Designing a minibinder against bacterial ribosomal protein bL17

The chemical problem at this site was to cover nonpolar side chains set among lysines and arginines, whose charges need either water or a polar partner. The target was bL17, a protein of the bacterial large ribosomal subunit. All structures and binding effects described here were inferred by computation, and none was observed experimentally.

Target sequence: MRHRVDGRHFGRTANQRKALLRGLLASLIKYERIETTVAKAKAVKEIADRLVTFGKRGDLHSRRLAFSYLPNKELVRKLFNEIAPRFADRNGGYVRIVRTGFRIKDSAPMAILEFVDYKKPEKEEKKSEQ

Starting binder sequence: PSEGYSDEEKEEIIEEILLELPADKNLSDEQMHATVQAMFPLEEGDMRAFRRAFRRMVRAFEEQGMSEKQREQLLRIARVLQ

Predicted complex (target, then binder):
């Protein structure tokens, strides 16, 4: 609010907090692998596991419920049409947490949160001939 | 002049406690839904909406039965909201 001086900025704490949890859910669905604190990873994992279960059910009620957790139409579509079918033979445990160390700033324990069937997006492309 | 938590600090404390609930155990679907619905207004900094969602969350936990740990976590949030 009092930002009349150049370079004076109190950080983006409120905006960052507002976006992070919803953003983490969205990023997990979009990129299928994210890095965050262990505390956030644990919470997001439990929510994401339920989201995959909703996607496996596939009915309209489950889709509306998933949207109430993840208000992004394209990501709910990906969850239902692409992600959930991959787990047809698995019951629960769709997302795993892999601890990676500590954040320098505040020593917060960090982890990777990813779907258990995660594969790297693809190897470096090289020029190819048909 | 009294020392206390700023509104931003209260939000951080509440968020930390709120993250523990889904991470700790399998909540019932009603409990998880109420918990997730409370997270959104908290992230937006809308404390009026959060207080309303938290009240719904407390009701959902009371109706479904809550563990001693869950009760303590909800009481911790309530104390910060005073």
């Amino acid at each position: 609010m009092r930002h009349r001086v150049d370079g004076r900025h109190f950080g983006r704490t409120a905006n960052q907090r507002k976006a992070l949890l919803r953003g983490l859910l969205a990023s997990l669905i979009k990129y299928e692998r994210i890095e965050t604190t262990v505390a956030k990873a644990k919470a997001v994992k439990e929510i994401a596991d339920r989201l995959v279960t909703f996607g496996k059910r596939g009915d309209l009620h489950s889709r509306r419920l998933a949207f109430s957790y993840l208000p992004n139409k394209e990501l709910v579509r990906k969850l239902f049409n692409e992600i959930a079918p991959r787990f047809a033979d698995r019951n629960g445990g769709y997302v795993r947490i892999v601890r990676t160390g500590f954040r320098i700033k505040d020593s917060a324990p960090m982890a990777i949160l990813e779907f258990v069937d995660y594969k790297k997006p693809e190897k470096e492309e090289k020029k190819s001939e048909q | 002049p009294s020392e206390g938590y700023s509104d931003e600090e209260k939000e951080e404390i509440i968020e930390e406690i709120l993250l523990e609930l889904p991470a700790d155990k399998n909540l019932s679907d009603e409990q998880m839904h109420a918990t997730v619905q409370a997270m959104f207004p908290l992230e937006e900094g809308d404390m009026r909406a959060f207080r309303r969602a938290f009240r719904r969350m407390v009701r959902a936990f009371e109706e479904q039965g809550m563990s001693e740990k869950q009760r303590e976590q909800l009481l911790r949030i309530a104390r910060v909201l005073q």

The 82-residue binder met the target with its first two helices and the loop between them. Each round mutated the running best, initially this starting design.

Round 1 combined Glu15Arg and Asp29Glu. Glu15, in the first helix, had grazed target Arg17 and Lys40, while Asp29, in the second, formed a salt bridge with target Arg50. The variant ranked far lower and could not be placed reliably. Charge repulsion or a misaligned bridge could have been responsible.

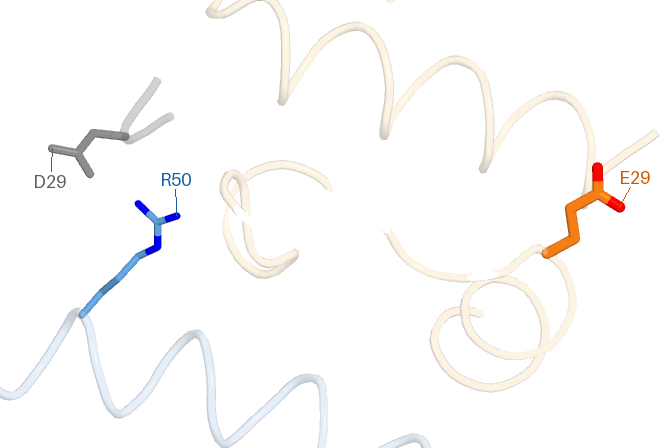
Asp29Glu is overlaid on the earlier pose beside target Arg50, with the old side chain gray, the new one orange and the target blue. Throughout, dashed lines are the polar contacts of just the one model drawn; the text goes by what most predictions agree on, which may be fewer bonds.

Round 2 tested Pro22Arg, where the first-helix proline had rested against target Ala43. This was predicted to weaken binding greatly, leaving no dependable pose. A long, charged side chain probably suited that nonpolar contact poorly.

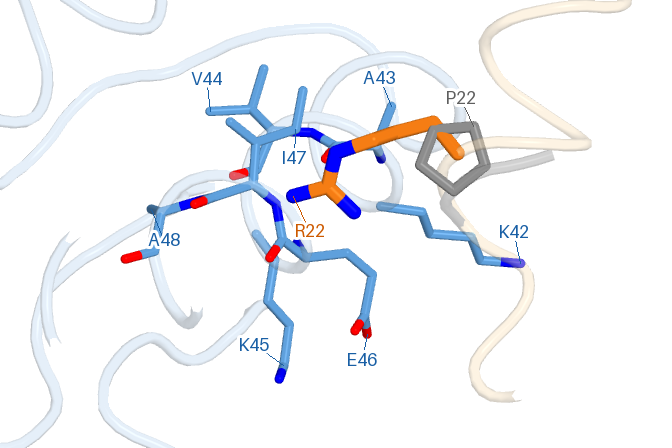
Pro22Arg is overlaid on the earlier pose near target Ala43, Glu46 and Ile47.

Round 3 paired Glu11Leu with Glu15Asp. Glu11 had formed a salt bridge with target Arg17, and Glu15 lay lightly against Arg17 and Lys40. The pair scored far below the running best, with its placement uncertain. Removing one acid and shortening another may have reduced attraction to this basic patch.

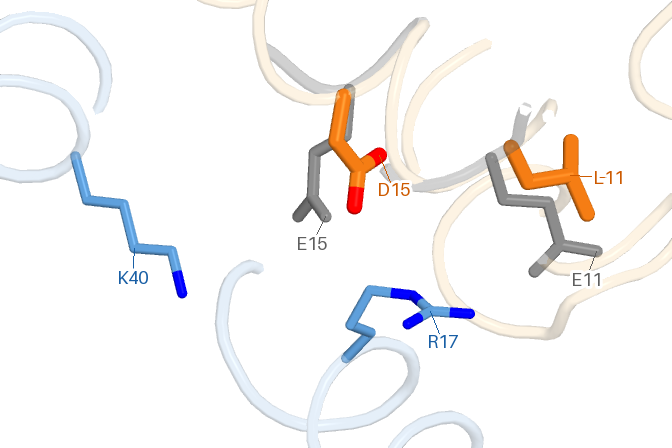
Glu11Leu and Glu15Asp are overlaid on the earlier pose with target Arg17 and Lys40.

In round 4, Leu27Lys changed a loop residue whose backbone hydrogen-bonded to target Arg50. It came out far behind in the prediction, without a credible docking. Lysine retains the backbone, so its positive charge near Arg50, or a disturbed loop, was the likelier cause.

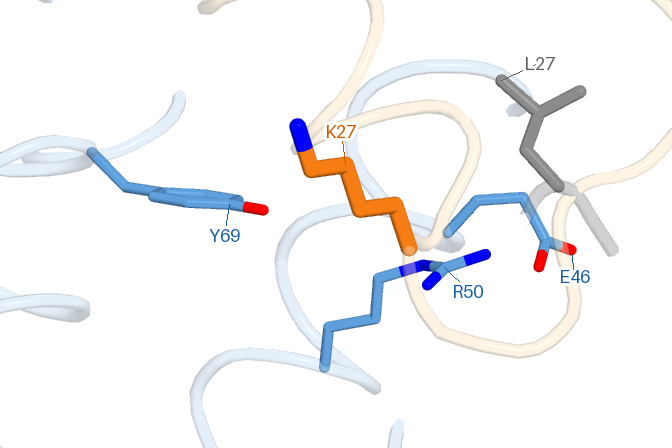
Leu27Lys is overlaid on the earlier pose near target Glu46, Arg50 and Tyr69.

Round 5 introduced Leu19Ala and Glu43Asp. Leu19, in the first helix, had leaned on target Lys40 and Ala43. Glu43, in the second, touched target Lys18 and Leu21, hydrogen-bonded to the backbone of Leu21 and Arg22, and formed a salt bridge with Arg22. The result was a much poorer predicted binder of uncertain placement. Either shortened side chain may have fallen short of its partners.

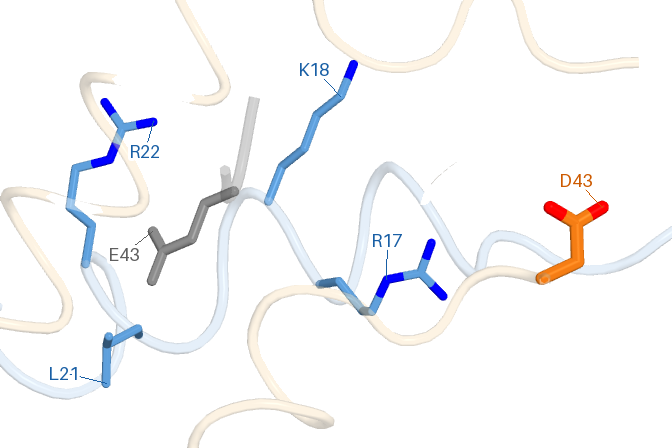
Glu43Asp is overlaid on the earlier pose near target Lys18, Leu21 and Arg22.

Round 6 made Leu19Gly and Ala23Arg in the first helix, where leucine had met target Lys40 and Ala43, and alanine had met Lys42. The design ranked far lower, and no trustworthy complex emerged. Glycine may have loosened the helix and its packing, or arginine may have repelled target Lys42.

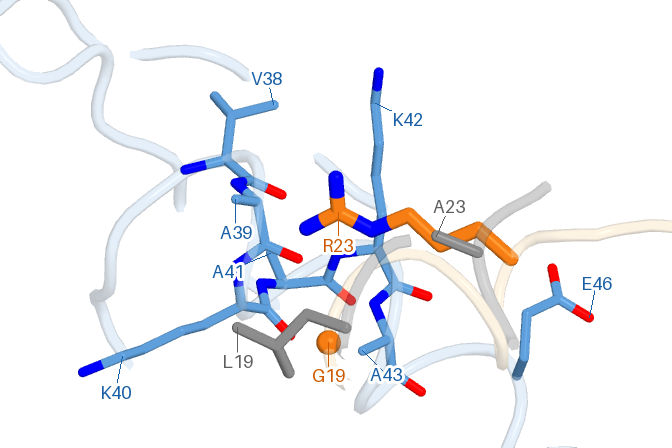
Leu19Gly and Ala23Arg are overlaid on the earlier pose near target Lys40, Lys42 and Ala43.

Round 7 brought Ser28Glu to the loop, where serine had just brushed target Arg50. The mutation was predicted to weaken binding sharply, and the pose became unreliable. An acid near arginine looks attractive, and the contacts did not explain the loss.

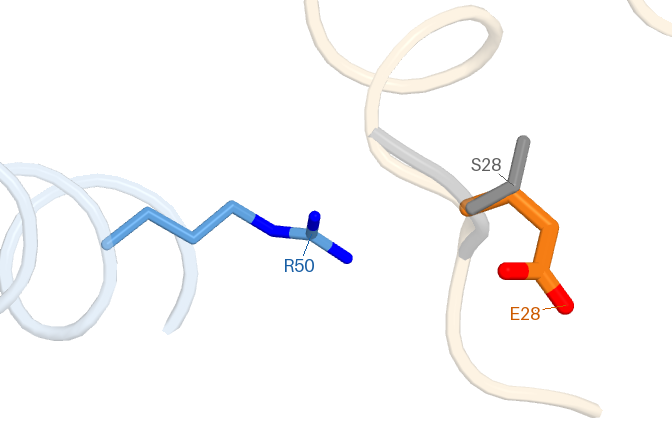
Ser28Glu is overlaid on the earlier pose beside target Arg50.

In round 8, Gln37Phe replaced a second-helix glutamine that hydrogen-bonded to the backbone of target Ser68. It scored far below the running best, with no convincing placement. The ring could not supply that bond and may also have been too bulky.

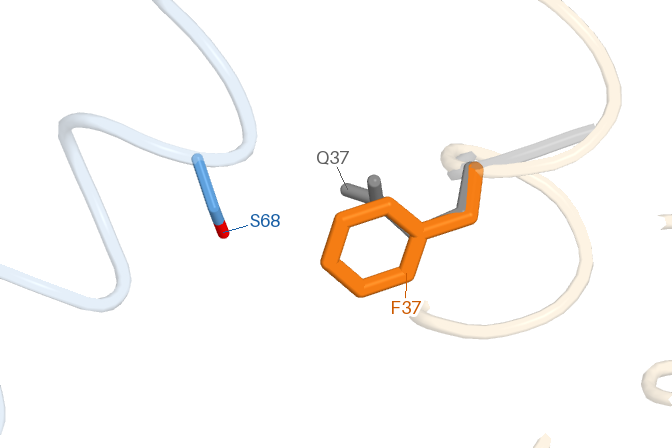
Gln37Phe is overlaid on the earlier pose beside target Ser68.

Round 9 combined Pro22Arg with Phe40Ala. Pro22 had touched target Ala43, while Phe40, in the second helix, lay against target Arg22, Tyr69 and Pro71. The variant came out far behind in the prediction, its pose in doubt. Pro22Arg had been damaging alone, so the effect of removing the ring remained unknown.

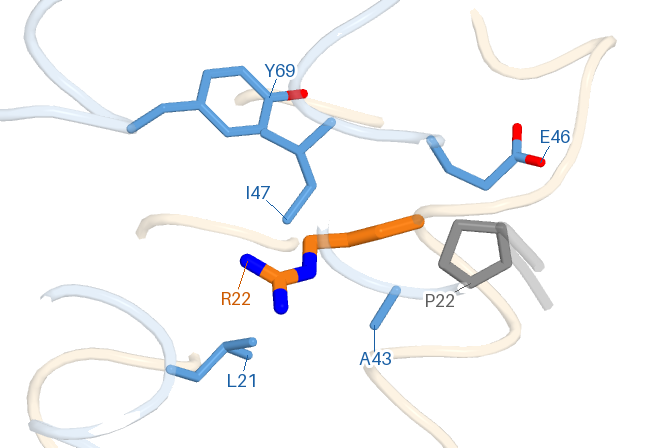
Pro22Arg is shown with target Leu21, Ala43, Ile47 and Tyr69.

Round 10 tried Pro22Leu at the same contact with target Ala43. This was predicted to strengthen binding and became the running best. Leucine touched both Ala43 and Ile47 of the target, and the pose shifted. Binder Glu12 lost its salt bridge to target Arg17, and binder Glu43 lost its bridge and hydrogen bond to target Arg22. Unlike arginine, leucine added purely nonpolar surface, which probably outweighed these losses. Replacing proline may also have helped the helix.

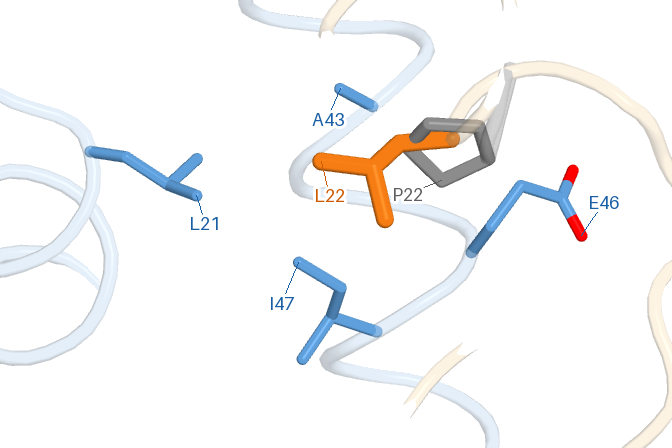
Pro22Leu is shown with target Leu21, Ala43, Glu46 and Ile47.

Round 11 joined Glu9Gln to Phe40Trp. Glu9, in the first helix, had no lasting target contact, while Phe40 now lay against target Arg22 and Tyr69. The pair ranked higher, and both mutations were carried forward. Gln9 stayed clear of the target, Trp40 touched Arg22 but not Tyr69, and binder Gln37 lost its hydrogen bond to target Ser68. A broader ring against arginine may have helped, though neither mutation was tested alone.

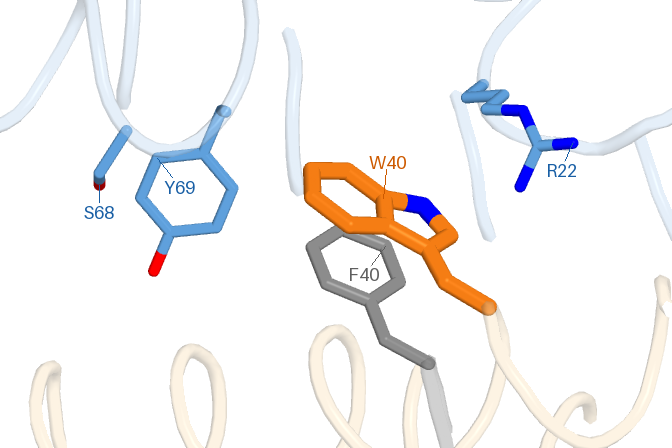
Phe40Trp is shown with target Arg22, Ser68 and Tyr69.

Round 12 made Met32Lys and Glu43Gly in the second helix. Met32 had nestled among target Glu46, Ile47, Arg50 and Tyr69, while Glu43 touched target Leu20 and Leu21 and hydrogen-bonded to the latter's backbone. This was a far poorer predicted binder, lacking a reliable pose. Burying lysine's charge or deleting the glutamate side chain could each have been costly.

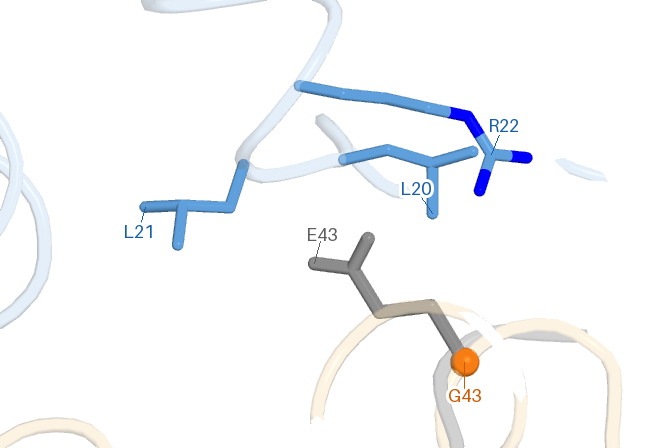
Glu43Gly is overlaid on the earlier pose near target Leu20, Leu21 and Arg22.

In round 13, Ala23Tyr enlarged the residue lying against target Lys42. The design scored far below the running best and could not be docked with confidence. The position probably had little room, which would also fit the earlier variant with arginine there.

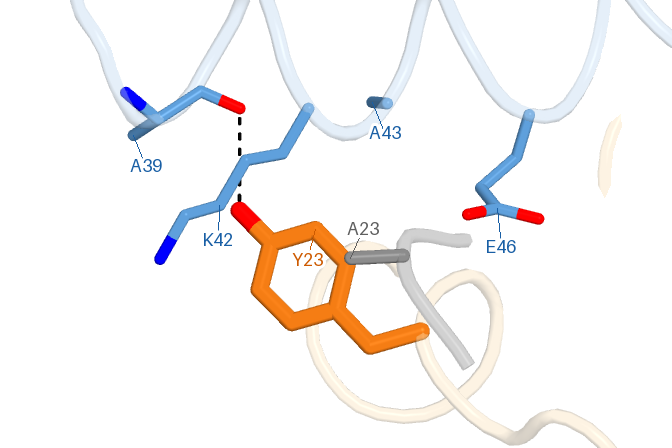
Ala23Tyr is shown with target Ala39, Lys42, Ala43 and Glu46.

Round 14 tested Asp7Gln at a first-helix position with no persistent target contact. The design ranked about level, and the mutation was not kept. Glutamine made no stable contact either, which likely explained the indifference.

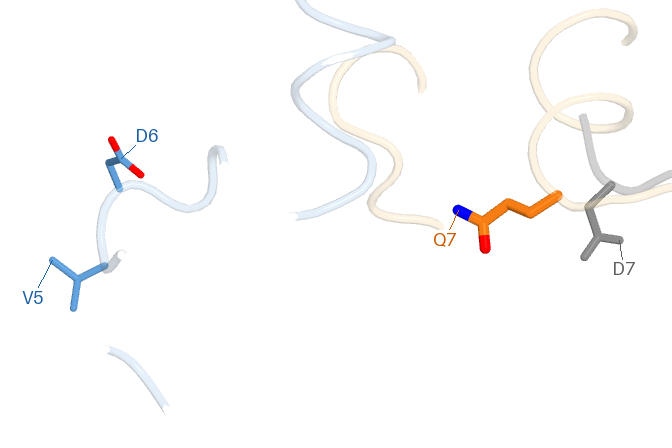
Asp7Gln is shown with target Val5 and Asp6.

Round 15 paired Glu15Phe with Ser28Arg. By then Glu15 formed a salt bridge with target Lys18, and the Ser28 backbone hydrogen-bonded to target Arg50. The pair ranked far lower. In a shifted pose, Phe15 met target Leu21 and Arg28 only skimmed Arg50. Binder Leu19 traded target Lys40 for Ala43, and binder Asp29 gained a bridge to target Arg57, but binder Ala23 and Met32 lost touch with target Lys42 and Glu46, respectively. The new contacts apparently failed to repay the lost ones.

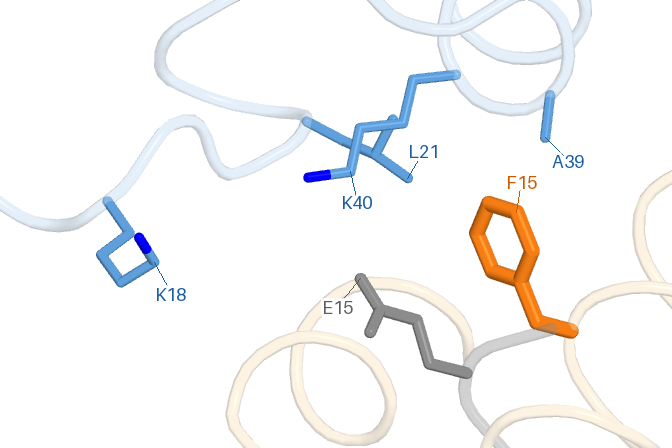
Glu15Phe is shown with target Lys18, Leu21 and Lys40.

Round 16 combined Asp7Asn with Glu43Leu. Asp7 had no regular partner, whereas Glu43 touched target Leu20 and Leu21 and bonded to the Leu21 backbone. Together they were predicted to weaken binding greatly, with no dependable pose. Since position 7 had tolerated glutamine, suspicion fell on the leucine, whose side chain cannot hydrogen-bond.

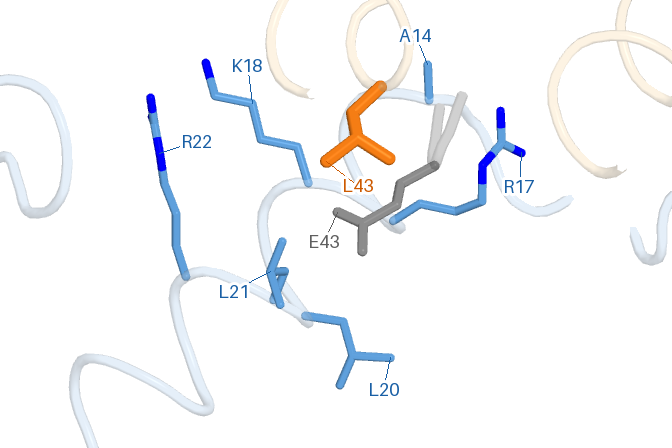
Glu43Leu is shown with target Lys18, Leu20, Leu21 and Arg22.

Round 17 introduced Pro41Thr in the second helix, where proline had no sustained target contact. The variant came out ahead in the prediction and was kept. Threonine also stayed off the target, but binder Leu19 gained contact with target Leu21, binder Lys25 met target Glu46, and binder Gln37 recovered its bond to target Ser68. Binder Ser28 lost its backbone bond to target Arg50. The benefit was presumably indirect, perhaps because threonine restored a backbone hydrogen bond within the helix.

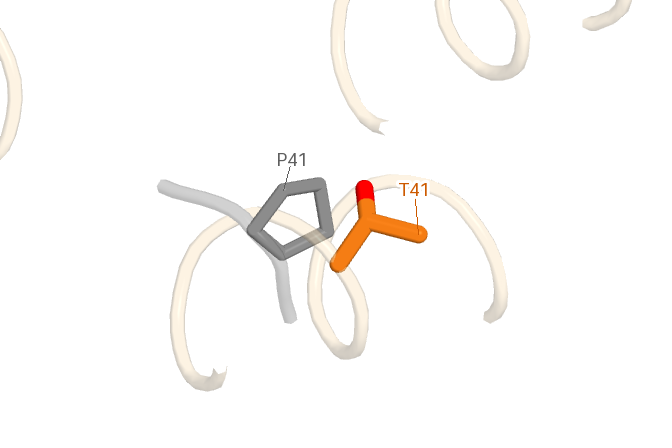
Pro41Thr is shown with no target residue close enough to be drawn.

The overall best design carried Glu9Gln, Pro22Leu, Phe40Trp and Pro41Thr. It ranked far higher than the start, and its interface was modelled with confidence.

Final binder sequence: PSEGYSDEQKEEIIEEILLELLADKNLSDEQMHATVQAMWTLEEGDMRAFRRAFRRMVRAFEEQGMSEKQREQLLRIARVLQ

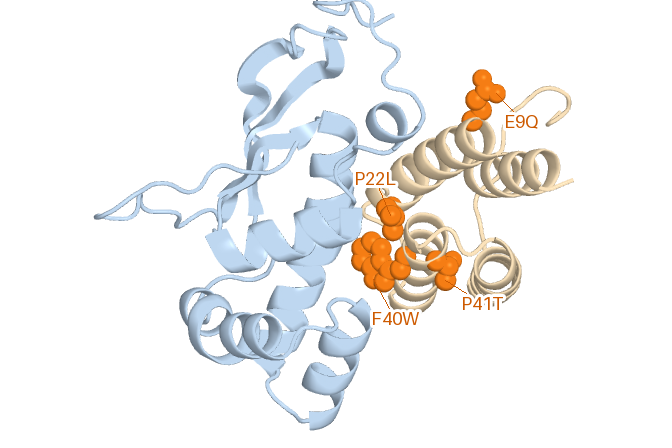
The final complex is shown with the target pale blue, the binder pale orange and the mutated side chains as orange spheres.

The predictions favored a nonpolar core, with binder Leu19 against target Leu21 and Lys40, binder Leu22 against target Ala43, and binder Met32 and Val36 against target Tyr69 and its neighbors. Binder Trp40 ended up covering target Leu21 and Arg22 and hydrogen-bonding to the Tyr69 backbone. Around this core, binder Glu15, Asp29 and Glu44 paired with target Lys18, Arg50 and Arg22, while binder Gln37 and Glu43 bonded to target backbone at Ser68 and at Leu21 and Arg22.

For the binder, the predictions favored leucine at 22, a small side chain at 23, glutamine at 37 and threonine over proline at 41. Support for tryptophan at 40, and for keeping Glu15, Leu19, Asp29, Met32 and Glu43, was less direct because those positions changed only in pairs. The clearest things to avoid were positive charge at 22 or 27, glutamate at 28, and aromatic bulk at 23 or 37.